The target is acylphosphatase from Motilimonas.

Target sequence: MAHIGVEVLVSGVVQGVGFRFFTTREAEKLEITGHVSNLADGDVRVEAYGDPANIKTLLAWLEHGPNSAKVAHLVAKEIPFKQVHAFTVE

Starting binder sequence: MVLHEEVADSSSGLRIRVRFFASGTLRIGITSLRRGREVGYIVAPLPERFAKRLIEEVKEIHRREAPAGDVSAILRALKRAVKAAQRRLARAQQ

Every structure and binding outcome here is a computed prediction, and none has been measured.

## Mutant 1: Gly40Asn/Tyr41Met

Would Gly40Asn/Tyr41Met strengthen the binder's modelled grip on the target?

Prediction: No, it weakens the grip greatly. In the parent, here the starting design, Tyr41 on the binder's fourth strand lies against the target's Leu59, Leu74 and Ala76. It also hydrogen-bonds to Glu63 and pairs backbones with Ala76, while neighbouring Gly40 only grazes the target. The mutant has no reliable pose. Methionine lacks tyrosine's ring and hydroxyl, but either replacement could be responsible.

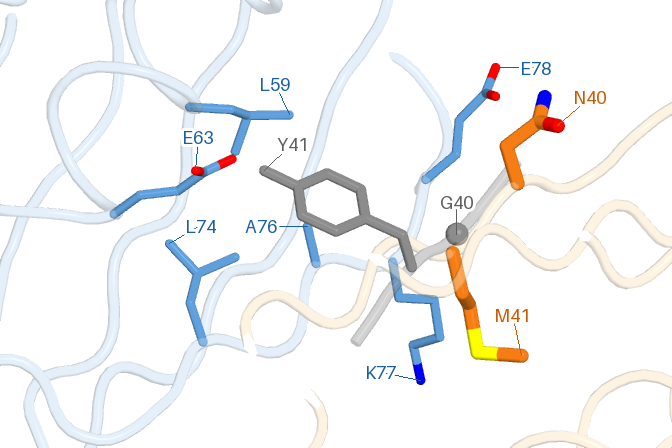
Gly40Asn/Tyr41Met beside the target's Leu59, Glu63, Leu74 and Ala76 to Glu78, with old side chains gray, new ones orange and target residues blue. Each close-up shows one of several predicted models, with close polar atoms joined by dashes; only those that persist from model to model count as bonds in the text.

## Mutant 2: Arg35Glu

Is predicted binding lost with Arg35Glu?

Prediction: Yes, binding declines. Arg35, in a binder loop, forms a salt bridge with the target's Glu78. Glutamate makes no lasting contact, as might be expected when a positive partner for an acid turns negative.

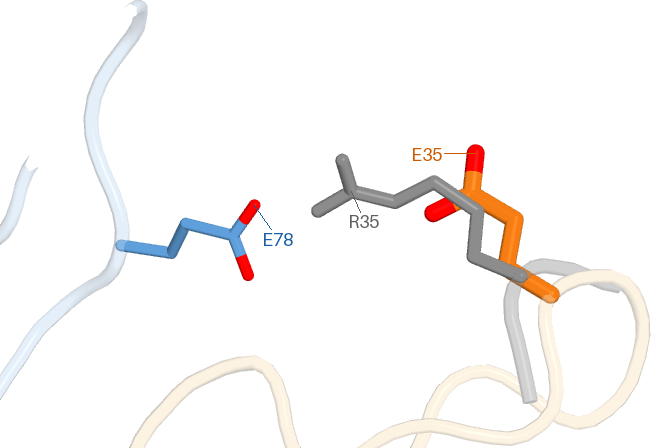
Arg35Glu with the target's Glu78.

## Mutant 3: Glu38His

Is it true that Glu38His would impair predicted recognition of the target?

Prediction: True, recognition would be badly impaired. Glu38, on the binder's fourth strand, only brushes the target's Glu78, yet with histidine the complex cannot be modelled dependably. So faint a contact does not explain the loss.

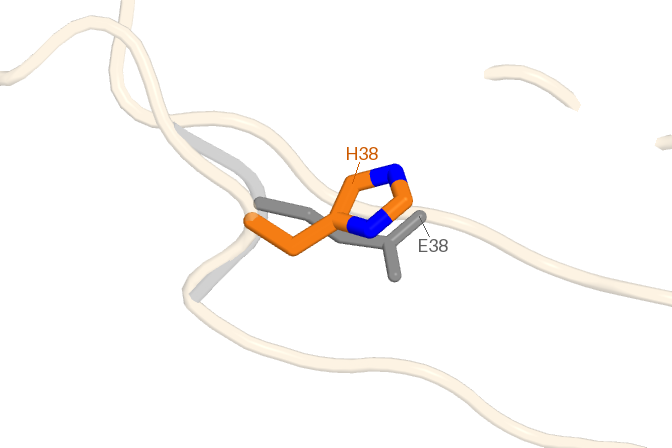
Glu38His laid onto the parent's pose, with no target residue near enough to draw.

## Mutant 4: Arg35Asp

How would you describe the impact of Arg35Asp on computed binding?

Prediction: Negative, most likely. Aspartate, like glutamate, gives up the salt bridge to the target's Glu78 and finds no other partner. A new bridge appears between the binder's Arg27 and the target's Glu63, but evidently does not compensate.

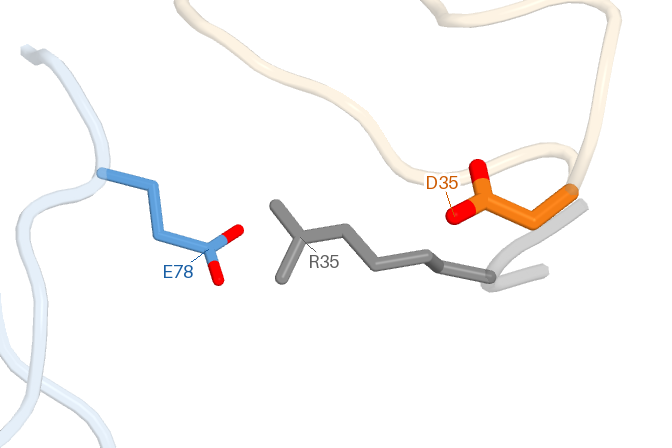
Arg35Asp with the target's Glu78.

## Mutant 5: Glu38Ser

True or false: relative to the parent, would Glu38Ser favor modelled binding?

Prediction: False; it would disfavor binding. Serine skims the target's Glu78 just as glutamate does. The binder even gains contacts, from Arg27 to the target's Glu63 and from Pro45 to its Ala72, so the contacts leave the decline unexplained. Since histidine also fares badly, Glu38 may help support the binder's own structure.

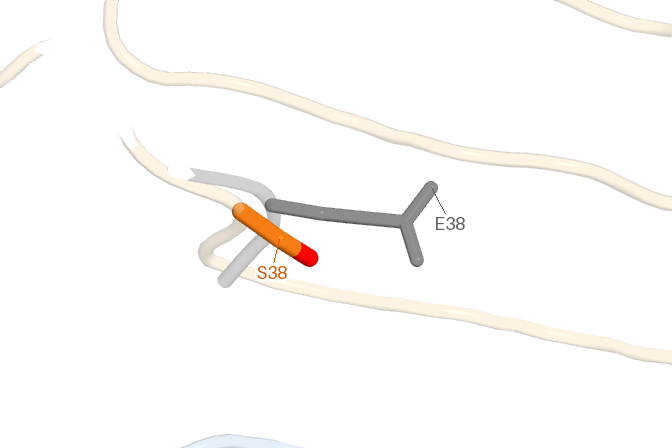
Glu38Ser, with no target residue within drawing range.

## Mutant 6: Arg35Lys/Arg37Glu

Would Arg35Lys/Arg37Glu tighten the binder's predicted hold?

Prediction: No, it loosens the hold sharply. Both of the parent's arginines form salt bridges with the target's Glu78, and Arg37, on the fourth strand, also rests against it. The mutant yields no trustworthy pose. Lysine keeps its positive charge, so the reversal at 37 is the likelier culprit, though neither replacement is tested alone.

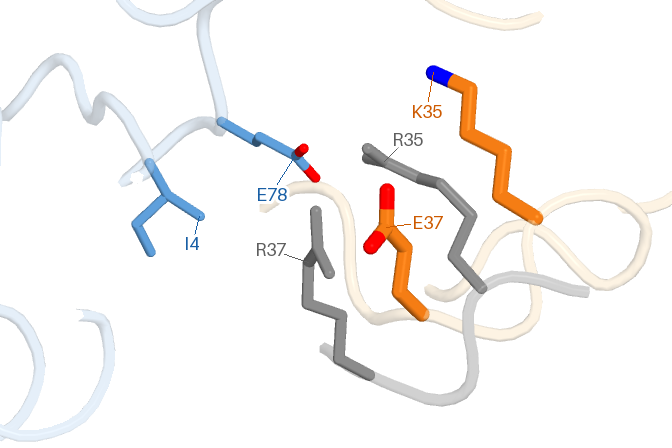
Arg35Lys/Arg37Glu with the target's Ile4 and Glu78.

## Mutant 7: Val39Ala/Gly40Glu

Does Val39Ala/Gly40Glu cost the binder any predicted binding?

Prediction: Yes, binding declines steeply. The binder's Val39 makes a backbone hydrogen bond with the target's Glu78, and Gly40 sits lightly by Ala76 and Lys77. The mutant's placement is uncertain. Alanine suits strands less well than valine, and glutamate may crowd the paired strands, but their effects cannot be separated.

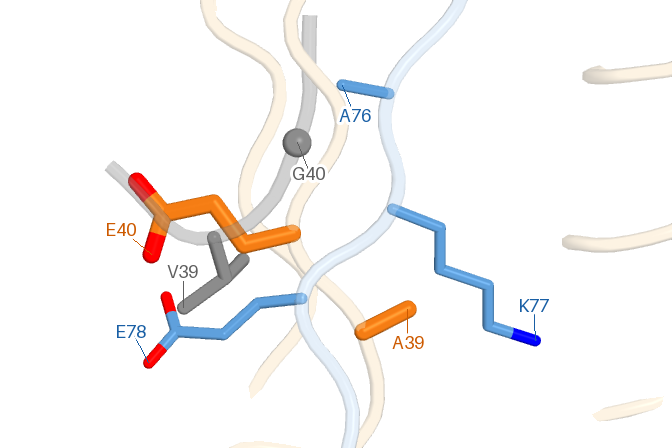
Val39Ala/Gly40Glu with the target's Ala76, Lys77 and Glu78.

## Mutant 8: Arg35Gln

Arg35Gln would impair modelled recognition of the target. True?

Prediction: True, recognition would suffer. Neutral glutamine loses the salt bridge to the target's Glu78 and holds no contact of its own. Because it fares worse just as the two acids do, losing the attraction seems enough to hurt, even without repulsion.

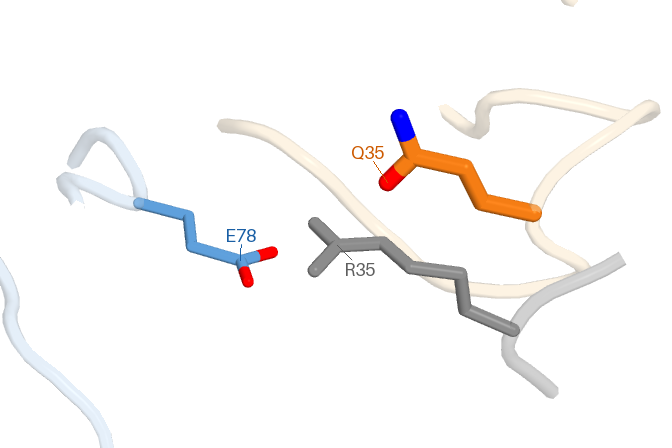
Arg35Gln with the target's Glu78.

## Mutant 9: Ser32Asp/Ala92Glu

What impact would you expect Ser32Asp/Ala92Glu to have on binding?

Prediction: Negative, most likely. Neither Ser32, on the binder's third strand, nor Ala92, on its second helix, stays in touch with the target, yet the mutant has no convincing pose. The contacts offer no explanation; the added negative charge or a disturbed fold might be involved.

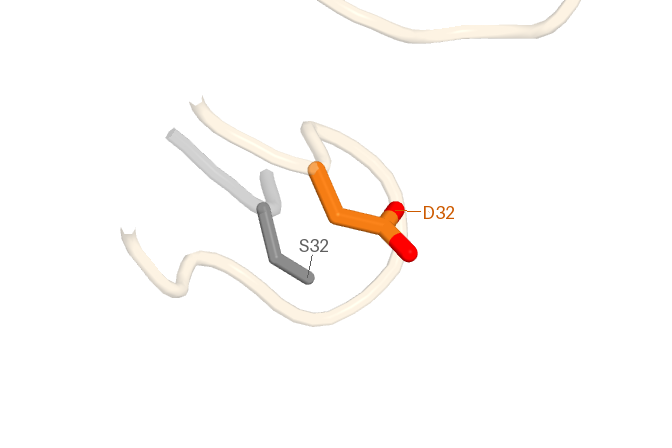
The Ser32Asp replacement, with no target residue close enough to show.

## Mutant 10: Val43Tyr/Pro45Arg

True or false: would Val43Tyr/Pro45Arg favor predicted binding over the parent?

Prediction: True. Both positions lie on the binder's fourth strand. Tyr43 keeps valine's backbone hydrogen bond to the target's Leu74 and adds packing against Leu74 and Glu63. Where Pro45 hardly reaches the target's Ala72, Arg45 packs against it, pairs backbones with it and hydrogen-bonds to the backbone of Val71.

Proline has no backbone NH to donate, so replacing it plausibly lets the strand pairing extend, while tyrosine covers more surface. The credit is shared, and this mutant becomes the parent.

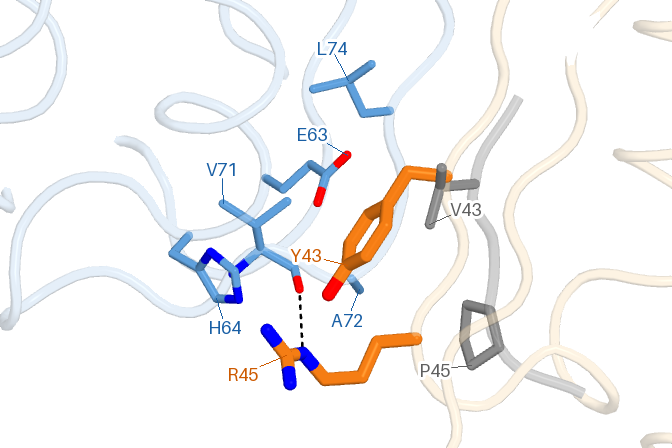
Val43Tyr/Pro45Arg with the target's Glu63, His64, Val71, Ala72 and Leu74.

## Mutant 11: Gly40Ala

Would Gly40Ala strengthen the computed grip on the target?

Prediction: Yes, it strengthens binding. The binder's Gly40 merely grazes the target's Ala76, whereas alanine nestles against Lys77. The binder's Ile42 also gains packing on the target's His73, although its Tyr43 and Ile61 lose theirs on Leu74 and Lys77, respectively. A methyl group probably fills a small gap and steadies the strand. Ala40 is carried forward.

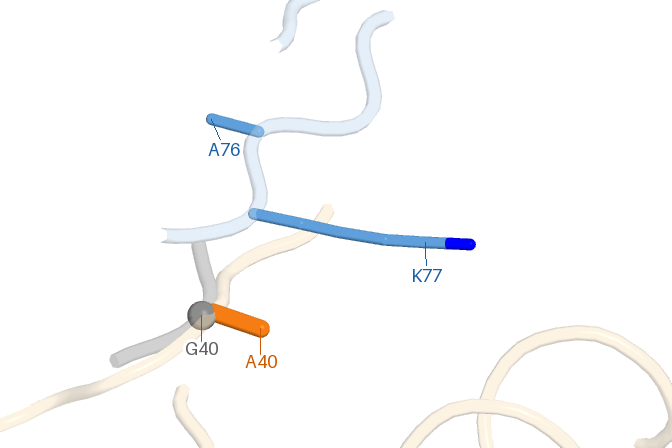
Gly40Ala with the target's Ala76 and Lys77.

## Mutant 12: Arg64Gly

Is modelled binding lost with Arg64Gly?

Prediction: Yes, binding falls heavily. In this parent, Arg64 on the binder's first helix only skirts the target's Lys77, Glu78 and Ile79, but the mutant cannot be placed reliably. Those light contacts hardly account for it; glycine's flexibility may destabilize the helix.

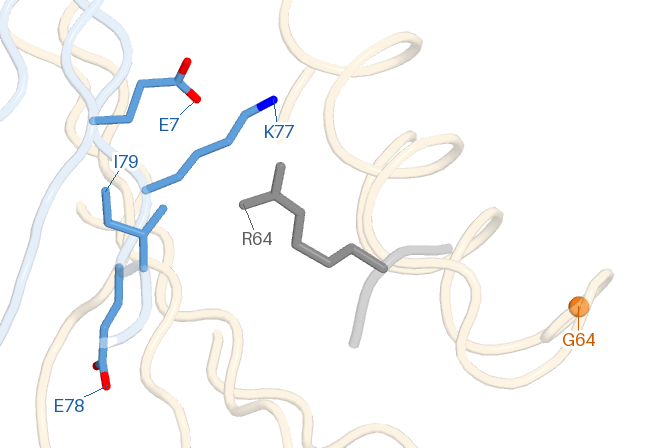
Arg64Gly overlaid on the parent's pose, with the target's Glu7, Lys77, Glu78 and Ile79.

## Mutant 13: Val39Asp

Val39Asp would impair predicted recognition of the target. True?

Prediction: Not true; recognition would improve. Aspartate keeps valine's backbone hydrogen bond to the target's Glu78, but the pose shifts. On the binder's second helix, Ser72 now hydrogen-bonds to the target's Lys77, and Leu75 packs against its Val75 and Lys77. Meanwhile the binder's Ile42 and Arg53 leave the target's His73, and Arg53 loses a hydrogen bond to its Ser11.

Asp39 adds no contact itself, so the benefit seems to come through the new pose. This mutant becomes the parent.

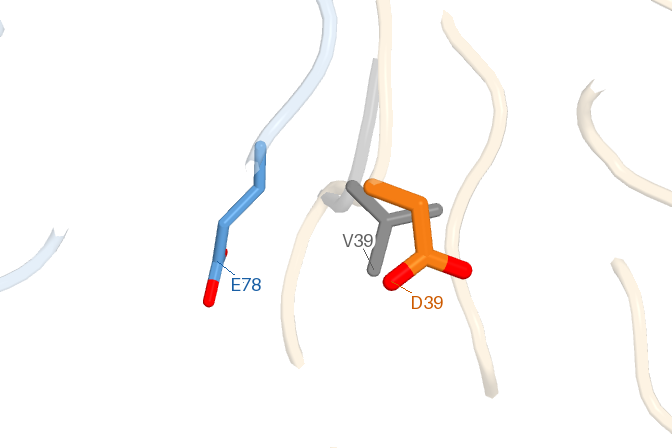
Val39Asp with the target's Glu78.

## Mutant 14: Ser72Asp

How would you describe the effect of Ser72Asp on predicted binding?

Prediction: Strongly negative, most likely. The binder's Ser72 hydrogen-bonds to the target's Lys77. Aspartate could in principle form a salt bridge there, yet no dependable pose emerges. The site may suit a small neutral hydroxyl better than a charged group that is costly to strip of water.

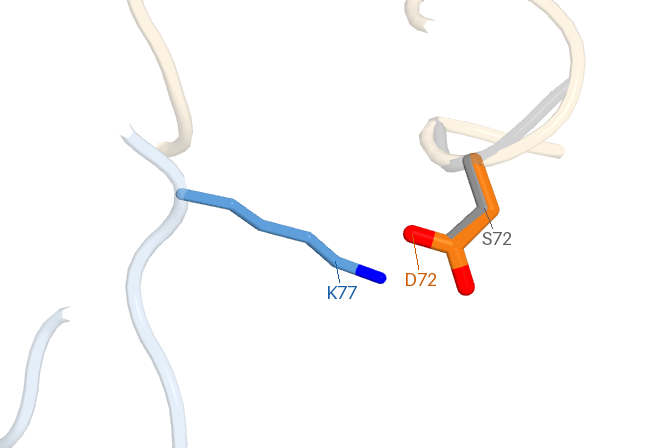
Ser72Asp superimposed on the parent's pose, with the target's Lys77.

## Mutant 15: Ala40Val

True or false: relative to the parent, would Ala40Val favor computed binding?

Prediction: False; it would strongly disfavor binding. The binder's Ala40 fits against the target's Lys77, while valine leaves the pose in doubt. There may be room for a methyl group and little more, which also fits the poor showing of the double mutants carrying asparagine or glutamate here.

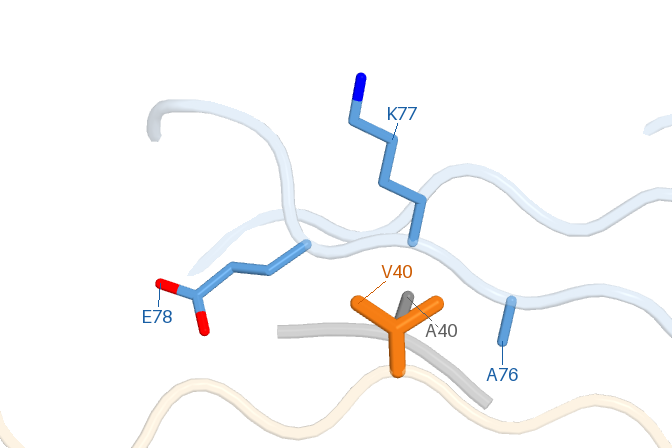
Ala40Val set onto the parent's pose, with the target's Ala76, Lys77 and Glu78.

## Mutant 16: Leu75Phe

Would Leu75Phe strengthen the binder's predicted grip?

Prediction: No, it weakens the grip considerably. Phenylalanine lies against the target's Val75 and Lys77, as leucine does. Farther along the binder's second helix, however, Gln86 loses its packing on the target's Ala72 and its hydrogen bond to His73. The larger ring may prop the helix away from the target.

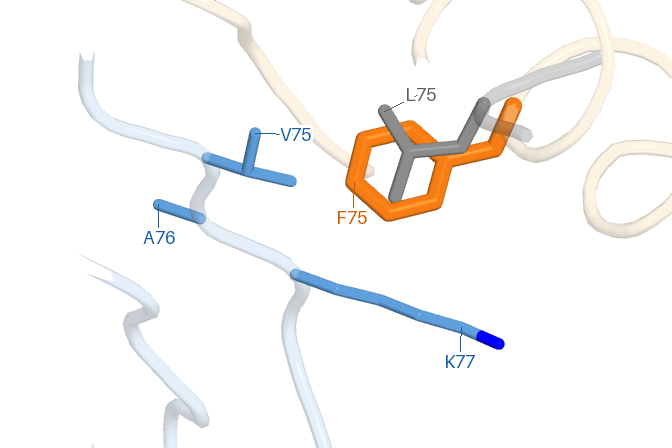
Leu75Phe with the target's Val75, Ala76 and Lys77.

## What this target wants

The best design is mutant 13, which carries Val39Asp/Gly40Ala/Val43Tyr/Pro45Arg. It has a confidently modelled interface and is predicted to bind far better than the starting design.

Final binder sequence: MVLHEEVADSSSGLRIRVRFFASGTLRIGITSLRRGREDAYIYARLPERFAKRLIEEVKEIHRREAPAGDVSAILRALKRAVKAAQRRLARAQQ

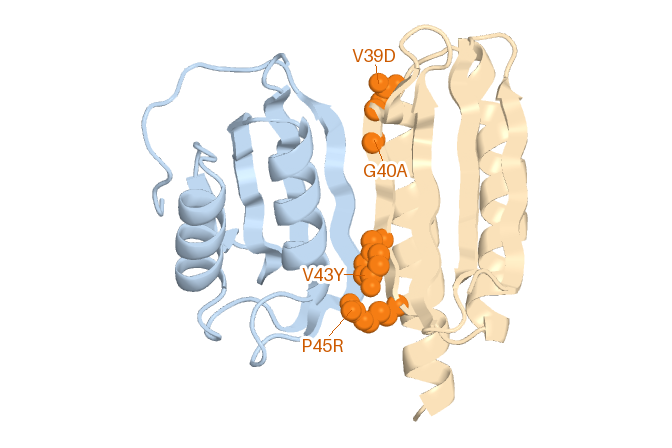
The whole final complex, with the target pale blue, the binder pale orange and side chains that differ from the start as orange spheres.

The predictions favor a binder strand that pairs with the target's strand, with binder positions 39, 41, 43 and 45 hydrogen-bonding through their backbones to Glu78, Ala76, Leu74 and Ala72. Along it they favor tyrosine at 41 to cover the target's Leu59, Leu74 and Ala76 and bond to Glu63. They also favor Tyr43 together with Arg45, which in the final model both reach the target's Glu63, with Arg45 bonding to His64 and Val71 too. Alanine suits position 40, and aspartate at 39 appears to help indirectly. Arginines at 35 and 37 supply positive charge for the target's Glu78.

On the binder's second helix, the models prefer a small hydroxyl at 72 for the target's Lys77 and leucine at 75 against its Val75 and Lys77. The binder's Lys79, Val82 and Gln86 extend this face over the target's Val75, His73 and Ala72.

The predictions argue against acidic or neutral replacements for the binder's Arg35, anything larger than alanine at 40, aspartate at 72 and an aromatic ring at 75. They also favor keeping the binder's Glu38 and Arg64, whose replacement is costly even though they have little contact with the target.